# Substitutions in a minibinder against a YgiT-type zinc finger protein

The target was a bacterial YgiT-type zinc finger domain-containing protein.

Target sequence: MDRLQEEEKDMKCVICHGDEIKITDVKEEFTIGNDIIYVPIKVPVCKTCGERYYDRRTVQLLEEVEEKLIKTKSELKEVGKVLMYEVSHSL

Starting binder sequence: NNNLPEKFYPRRGARIGMKMLKALKKMIAEGHSPDEIVEEFMKILKRSKVKYPKKYEKEYRKFFKKFVEMWKAGDDYKFLLGMDTIYDILQ

Predicted complex (target, then binder):
Amino acid sequence: MDRLQEEEKDMKCVICHGDEIKITDVKEEFTIGNDIIYVPIKVPVCKTCGERYYDRRTVQLLEEVEEKLIKTKSELKEVGKVLMYEVSHSL
Amino acid sequence: NNNLPEKFYPRRGARIGMKMLKALKKMIAEGHSPDEIVEEFMKILKRSKVKYPKKYEKEYRKFFKKFVEMWKAGDDYKFLLGMDTIYDILQ
């Protein structure tokens, strides 16, 4: 018997009051300087409205990762680029 | 109690709490006063999409000041208090 699965079944979404909340793989997004960085995590997600739910351990992990990323980016895999379109109205 | 289920918070509140904690750490290191930090917390909250009763801003400032004081004392309650405050605003 999985205690996390039983607690997940008893949760109701505080946004939409739906009762279908399941642990789902998501990518938490951080913007640091000009970089967008994804951190893969597993969290409960409301299947009705999409709201994600974080416990203390998840938030602490994300805070530690963000703090580490501010100091160094050596453990990152580049997955894309963010580019700026320059708009000119002189002509 | 050791047997209580973990409390889960909606992402939107959790992310606001993370921004507040990051600002607090930076502003303490820079020598800002508790009142300056509380004002930054209010700016973070106002920039968010979270709606809150504005007539209670004085009470929110008092609460945020307690959070800053508990952080300076090195209390693990810093994270939980921030999460509970944001969660209450979302209700």
């Amino acid at each position: 018997m999985d205690r996390l699965q039983e607690e997940e079944k008893d949760m109701k979404c505080v946004i939409c009051h739906g009762d279908e909340i399941k642990i789902t793989d998501v990518k938490e997004e951080f913007t640091i300087g000009n970089d967008i960085i994804y951190v893969p995590i597993k969290v409960p997600v409301c299947k009705t409205c999409g709201e994600r739910y974080y416990d203390r351990r998840t938030v602490q992990l994300l805070e530690e990762v963000e703090e580490k990323l501010i100091k160094t980016k050596s453990e990152l895999k580049e997955v894309g680029k963010v580019l700026m379109y320059e708009v000119s109205h002189s002509l | 109690n050791n047997n209580l289920p973990e409390k889960f918070y909606p992402r939107r509140g959790a992310r606001i709490g993370m921004k507040m904690l990051k600002a607090l750490k930076k502003m303490i290191a820079e020598g800002h006063s508790p009142d300056e930090i509380v004002e930054e917390f209010m700016k973070i909250l106002k920039r968010s999409k979270v709606k809150y009763p504005k007539k209670y801003e004085k009470e929110y400032r008092k609460f945020f000041k307690k959070f800053v004081e508990m952080w300076k004392a090195g209390d693990d309650y810093k994270f939980l208090l921030g999460m509970d405050t944001i969660y209450d605003i979302l209700q």

All structures and binding outcomes described here were computed, not measured.

## F8W and R11K

Relative to the starting design, F8W with R11K made the predicted interaction far weaker. Binder F8, in a loop, had packed against target M11, P44, Y53, Y54 and D55. Binder R11, in helix 1, had formed a salt bridge with target E28 and a hydrogen bond with target Y54. The mutant could not be placed reliably on the target. Tryptophan may have been too bulky, or lysine a poor replacement for arginine, but the effects could not be separated.

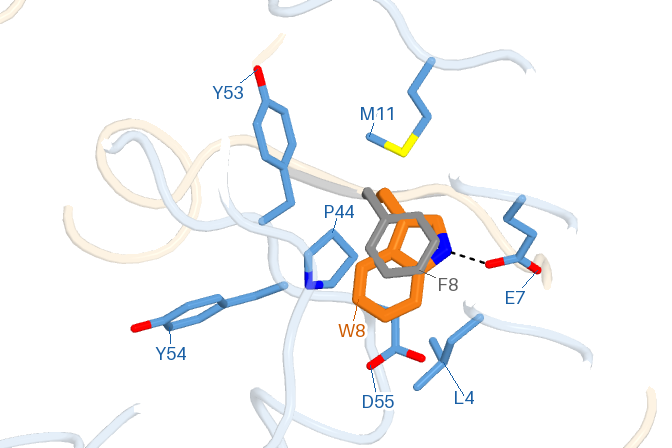
F8W is shown near target M11, P44 and Y53, with the old side chain gray, the new one orange and target residues blue. Only one of the repeated predictions is pictured each time, with dashes for its possible hydrogen bonds; only those that persist from model to model count as bonds in the text.

## K78A

Following K78A, the modelled complex was far more stable than the starting one, and the substitution was carried forward. Neither lysine nor alanine at this helix 4 position kept a steady contact with the target, but the binder shifted. Binder R15 gained packing against target F30, and binder L21 against target Q60 and E63. Binder R12 lost its bonds to target E51, and binder R11 its packing against target R52. The benefit was therefore probably indirect, arising from how the binder sat.

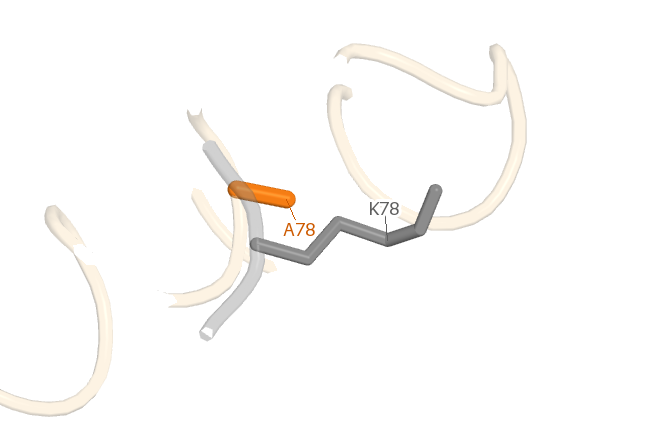
K78A is shown with the old binder overlaid on the new pose and no target residue near enough to draw.

## R11H

Variant R11H was predicted to bind more weakly than the best design so far. Histidine kept the backbone hydrogen bonds to target E51 and R52 and still lay against target Y54. However, the hydrogen bond to Y54 disappeared, and the salt bridge with target E28 became a hydrogen bond. A shorter, mostly neutral side chain apparently served these partners less well.

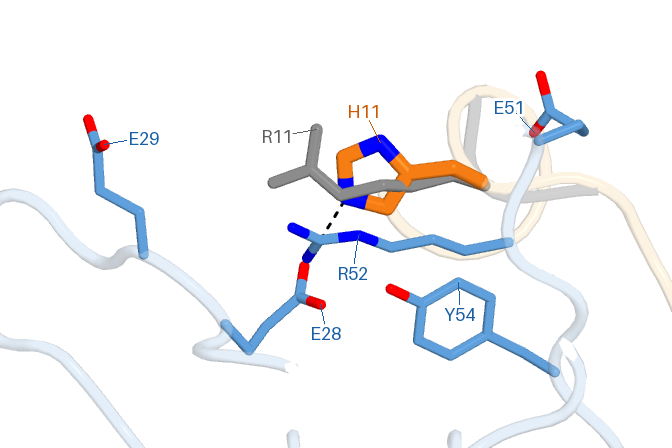
R11H is shown with target E28, E51, R52 and Y54.

## F8I and R15E

Relative to the best design so far, F8I with R15E weakened the computed interaction. Binder I8 touched the same target residues as F8 had. In helix 1, binder E15 lost arginine's salt bridge with target E28, its hydrogen bond to the backbone of target E29 and its packing on target F30. Some packing appeared elsewhere without compensating. Charge reversal near E28 was the likelier cause, although it was not tested alone.

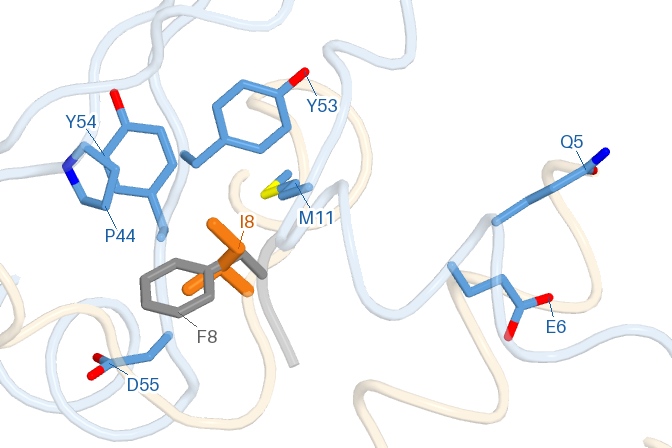
F8I is shown among target M11, P44, Y53, Y54 and D55.

## R11E and W71Y

Following R11E and W71Y, the complex was predicted to be far less stable. Binder E11 placed a negative charge near target E28 and lost the hydrogen bond to target Y54, while binder R15 let go of target E29 and F30. In helix 3, W71Y removed a marginal contact with target Q60. Repulsion from E28 plausibly mattered most, but a cost from W71Y could not be excluded.

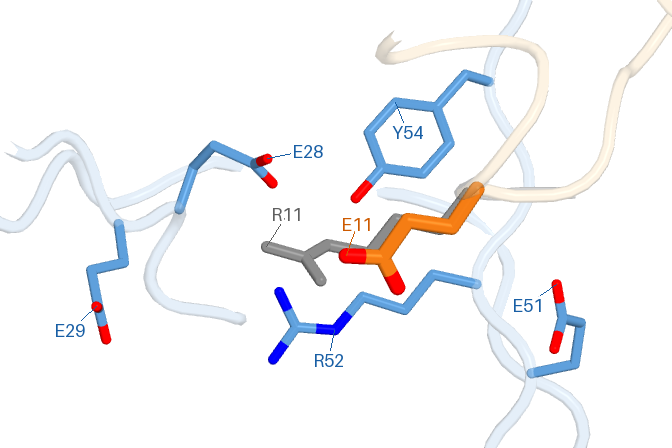
R11E is shown with target E28, E29 and Y54.

## L4V and D76A

The mutant carrying L4V and D76A was modelled as about equivalent to the best design so far and was not kept. Both positions lay in binder loops. V4 only grazed target R56, as L4 had. Binder residue 76 bonded to R56 through its backbone, which probably explained why alanine could stand in for aspartate.

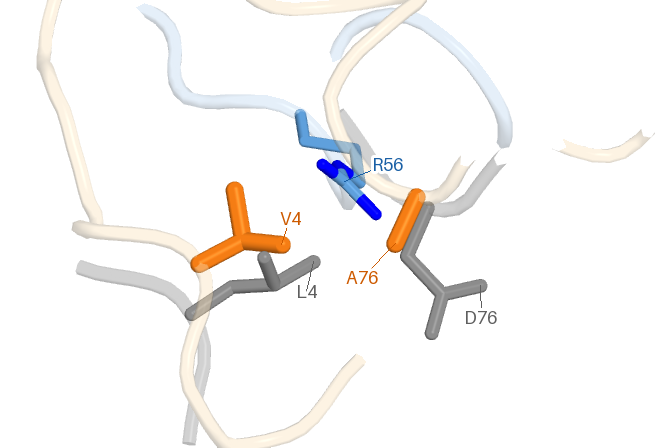
L4V and D76A are shown with target R56.

## R11Q

Relative to the best design so far, R11Q made the predicted interaction weaker. Glutamine preserved the backbone bonds and formed hydrogen bonds with target E28 and Y54. The salt bridge with E28 was the evident loss, suggesting that arginine's charge contributed beyond its hydrogen bonding.

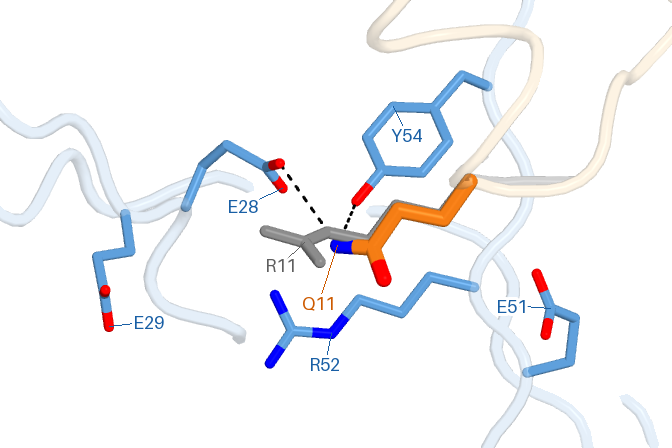
R11Q is shown with target E28, R52 and Y54.

## R11E and K22R

Following R11E and K22R, the computed complex was less stable. Binder E11 sat near the like charges of target E28 and E51, and binder R15 again lost its contacts with target E29 and F30. Farther along helix 1, binder K22 had packed on target E63, whereas R22 also reached target E66 and I70. The setback was smaller than with R11E and W71Y, so K22R may have helped, or W71Y may have hurt.

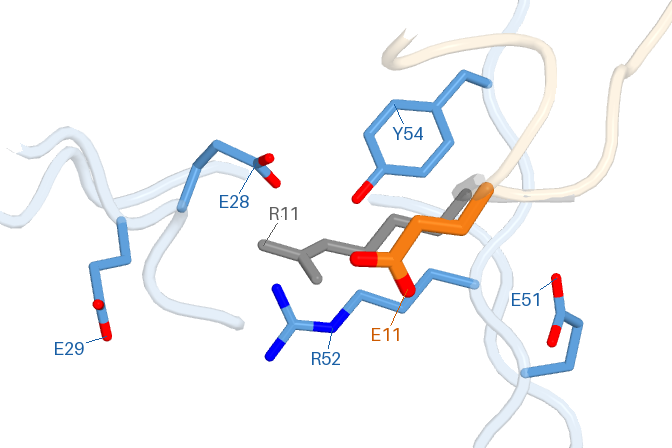
R11E is shown with target E28, E51 and Y54.

## R11K and R47K

The mutant combining R11K and R47K was predicted to be a severely compromised binder. Although still positive, binder K11 made neither the salt bridge with target E28 nor the hydrogen bond with target Y54. Binder position 47, in helix 2, had no lasting target contact before or after. The geometry of arginine's broad guanidinium group thus seemed important at position 11, though R47K could have acted indirectly.

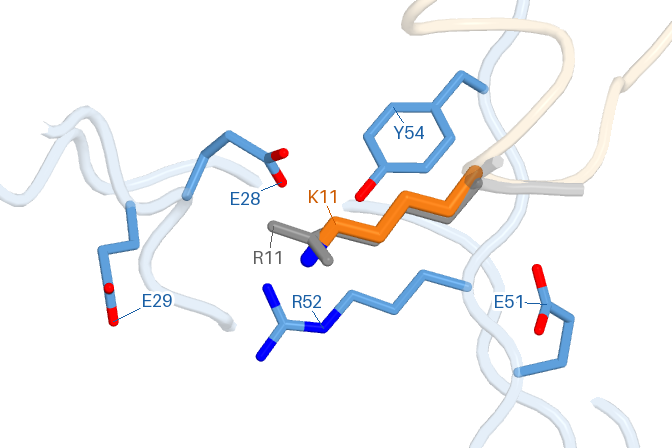
R11K is shown with target E28, R52 and Y54.

## L4Y and Y9A

Relative to the best design so far, L4Y with Y9A made the modelled interaction far weaker. Binder Y4 lost the faint contact with target R56. Binder A9 retained the loop's backbone hydrogen bond with target Y54, but binder R11 lost its own hydrogen bond to that residue. These modest changes did not fully explain so large a drop. Either substitution might have disturbed the loop leading into helix 1.

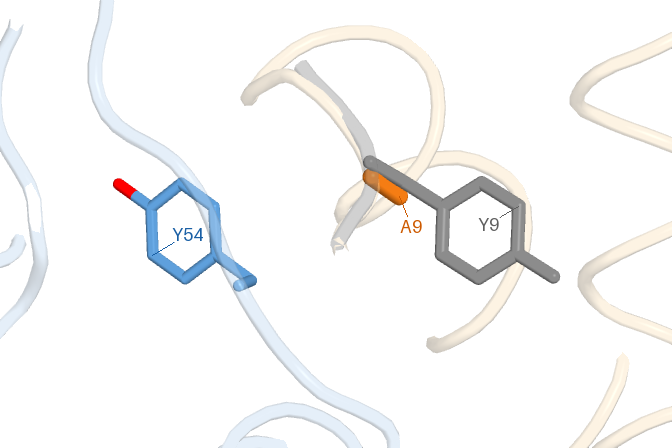
Y9A is shown with target Y54.

## N2F

Following N2F, the predicted complex was about equally stable, and the substitution was not kept. Neither side chain at this loop position near the binder's N terminus held a steady target contact, so the added hydrophobic surface presumably went unused.

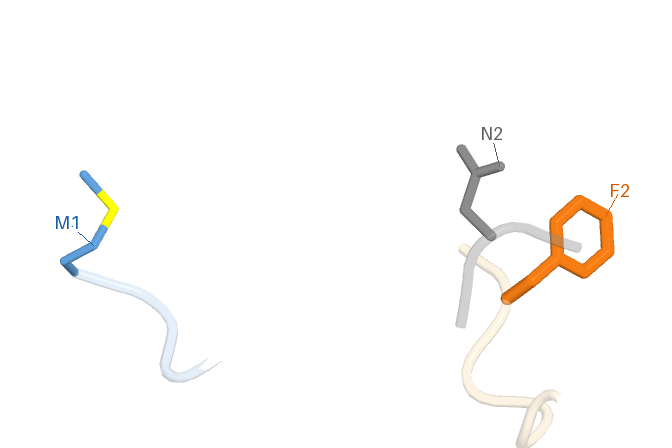
N2F is shown with target M1.

## A14L and K25Q

The mutant carrying A14L and K25Q was computed to be a far poorer binder, with no reliable placement on the target. In helix 1, binder A14 had rested against target Y54, and binder K25 had formed a salt bridge with target E63. Leucine may have crowded a space suited to a methyl group, while glutamine removed a complementary charge. Either or both could have been responsible.

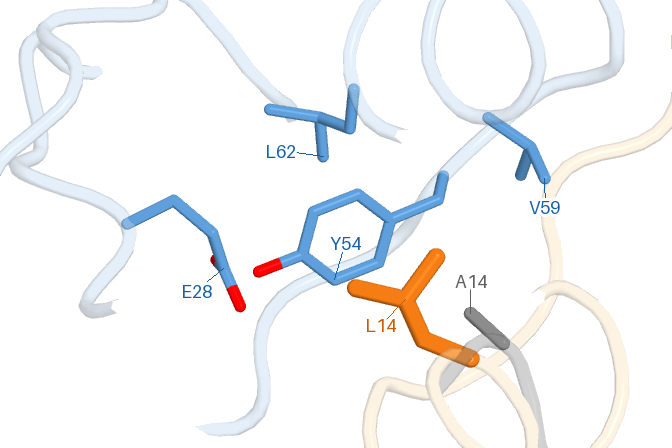
A14L is shown with target E28, Y54, V59 and L62.

## R11Q and K22R

Relative to the best design so far, R11Q with K22R left the predicted interaction about unchanged, and the pair was not kept. Binder Q11 again traded the salt bridge with target E28 for a hydrogen bond. Binder R22 kept the packing on target E63 and added a salt bridge with target E66. Because R11Q alone had done worse, K22R appeared to offset its cost, perhaps through that new ion pair.

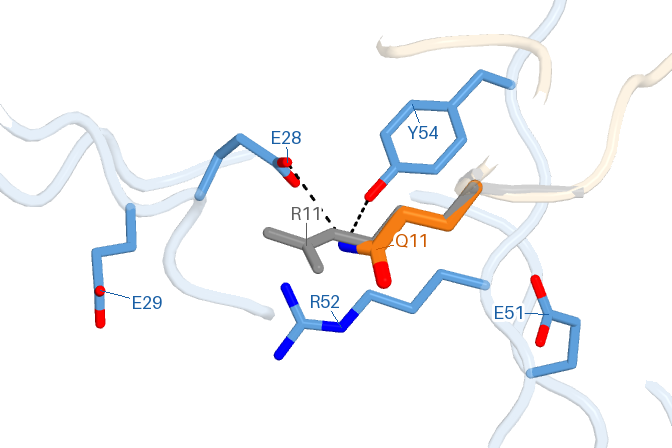
R11Q is shown with target E28, E51 and Y54.

## K22R and F63N

Following K22R and F63N, the modelled complex was more stable, and both were carried forward alongside K78A. Binder R22 packed against target I70 as well as E63, while binder position 63, in helix 3, made no steady target contact in either form. In helix 4, binder F79 gained packing on target Q60, and binder M83 on target V59. Arginine's longer reach offered a plausible explanation, but F63N might have contributed by altering how the binder's helices settled.

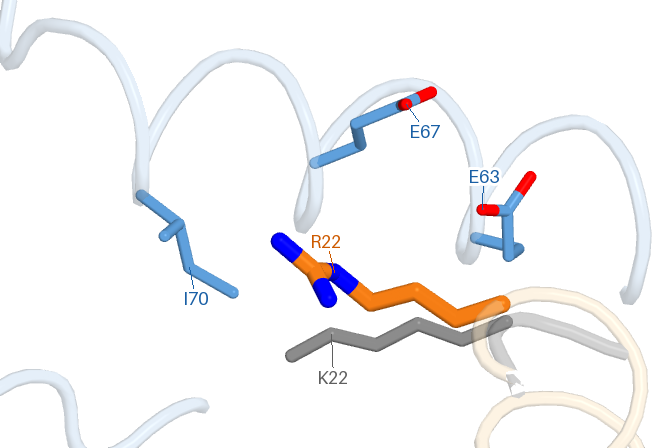
K22R is shown with target E63, E67 and I70.

## L21R

Variant L21R was predicted to bind about as well as the best design so far and was not kept. Binder L21, in helix 1, had packed on target Q60 and E63. Arginine left Q60 and formed a salt bridge with E63, and the backbone of binder D76 bonded to target R56. However, binder R22 and K25 lost their packing on target E63, and binder M18 its packing on target V59. The gains and losses seemed to cancel.

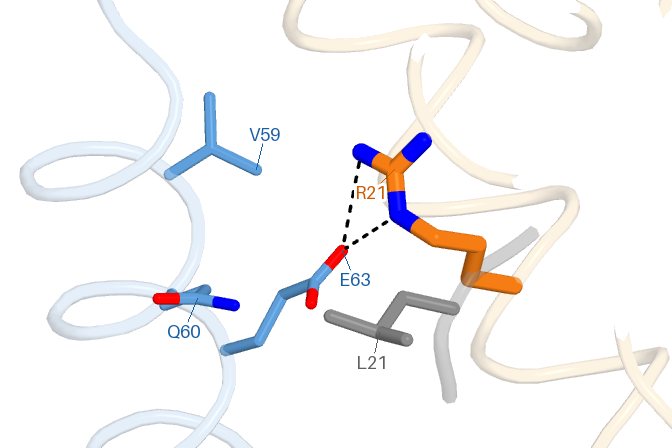
L21R is shown with target V59, Q60 and E63.

## R11Y

Relative to the best design so far, R11Y made the computed interaction far weaker. Tyrosine kept the backbone bonds and packed on target R52 and Y54, but lost the salt bridge with target E28 and the hydrogen bond to Y54. Aromatic packing apparently could not replace these polar contacts.

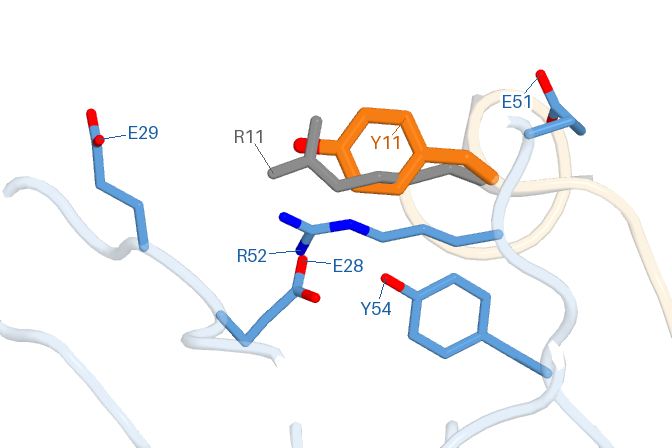
R11Y is shown with target E28, R52 and Y54.

## The design carrying K22R, F63N and K78A

The best design overall combined K22R, F63N and K78A. It was predicted to bind far better than the start, with a confidently modelled interface.

Final binder sequence: NNNLPEKFYPRRGARIGMKMLRALKKMIAEGHSPDEIVEEFMKILKRSKVKYPKKYEKEYRKNFKKFVEMWKAGDDYAFLLGMDTIYDILQ

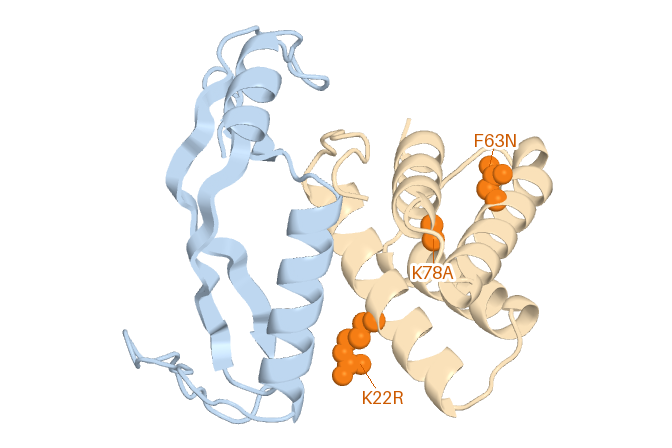
The final complex is shown with the target pale blue, the binder pale orange and the side chains changed by K22R, F63N and K78A as orange spheres.

## What this target wanted from a binder

The predictions most clearly favored arginine at binder position 11, where it engaged both target E28 and Y54. They also favored designs with positive side chains along helix 1: R15 by target E28, and R22 and K25 by the acidic target helix bearing E63 and E67. Another arginine at position 21 brought no net gain.

The favored packing came from binder F8 and P10 around target Y53, the small binder A14 against target Y54, and binder M18 against target F30, V59 and L62. Binder F79, L80 and M83 added hydrophobic contacts along target R56, V59 and Q60, and the backbone of binder Y9 paired with target Y54. Away from the interface, alanine was preferred to lysine at binder position 78.

The predictions argued against replacing binder R11, even with lysine, although lysine was seen only in double mutants. With that same caveat, they discouraged acidic side chains facing target E28, extra bulk at binder positions 8 and 14, and trimming binder Y9.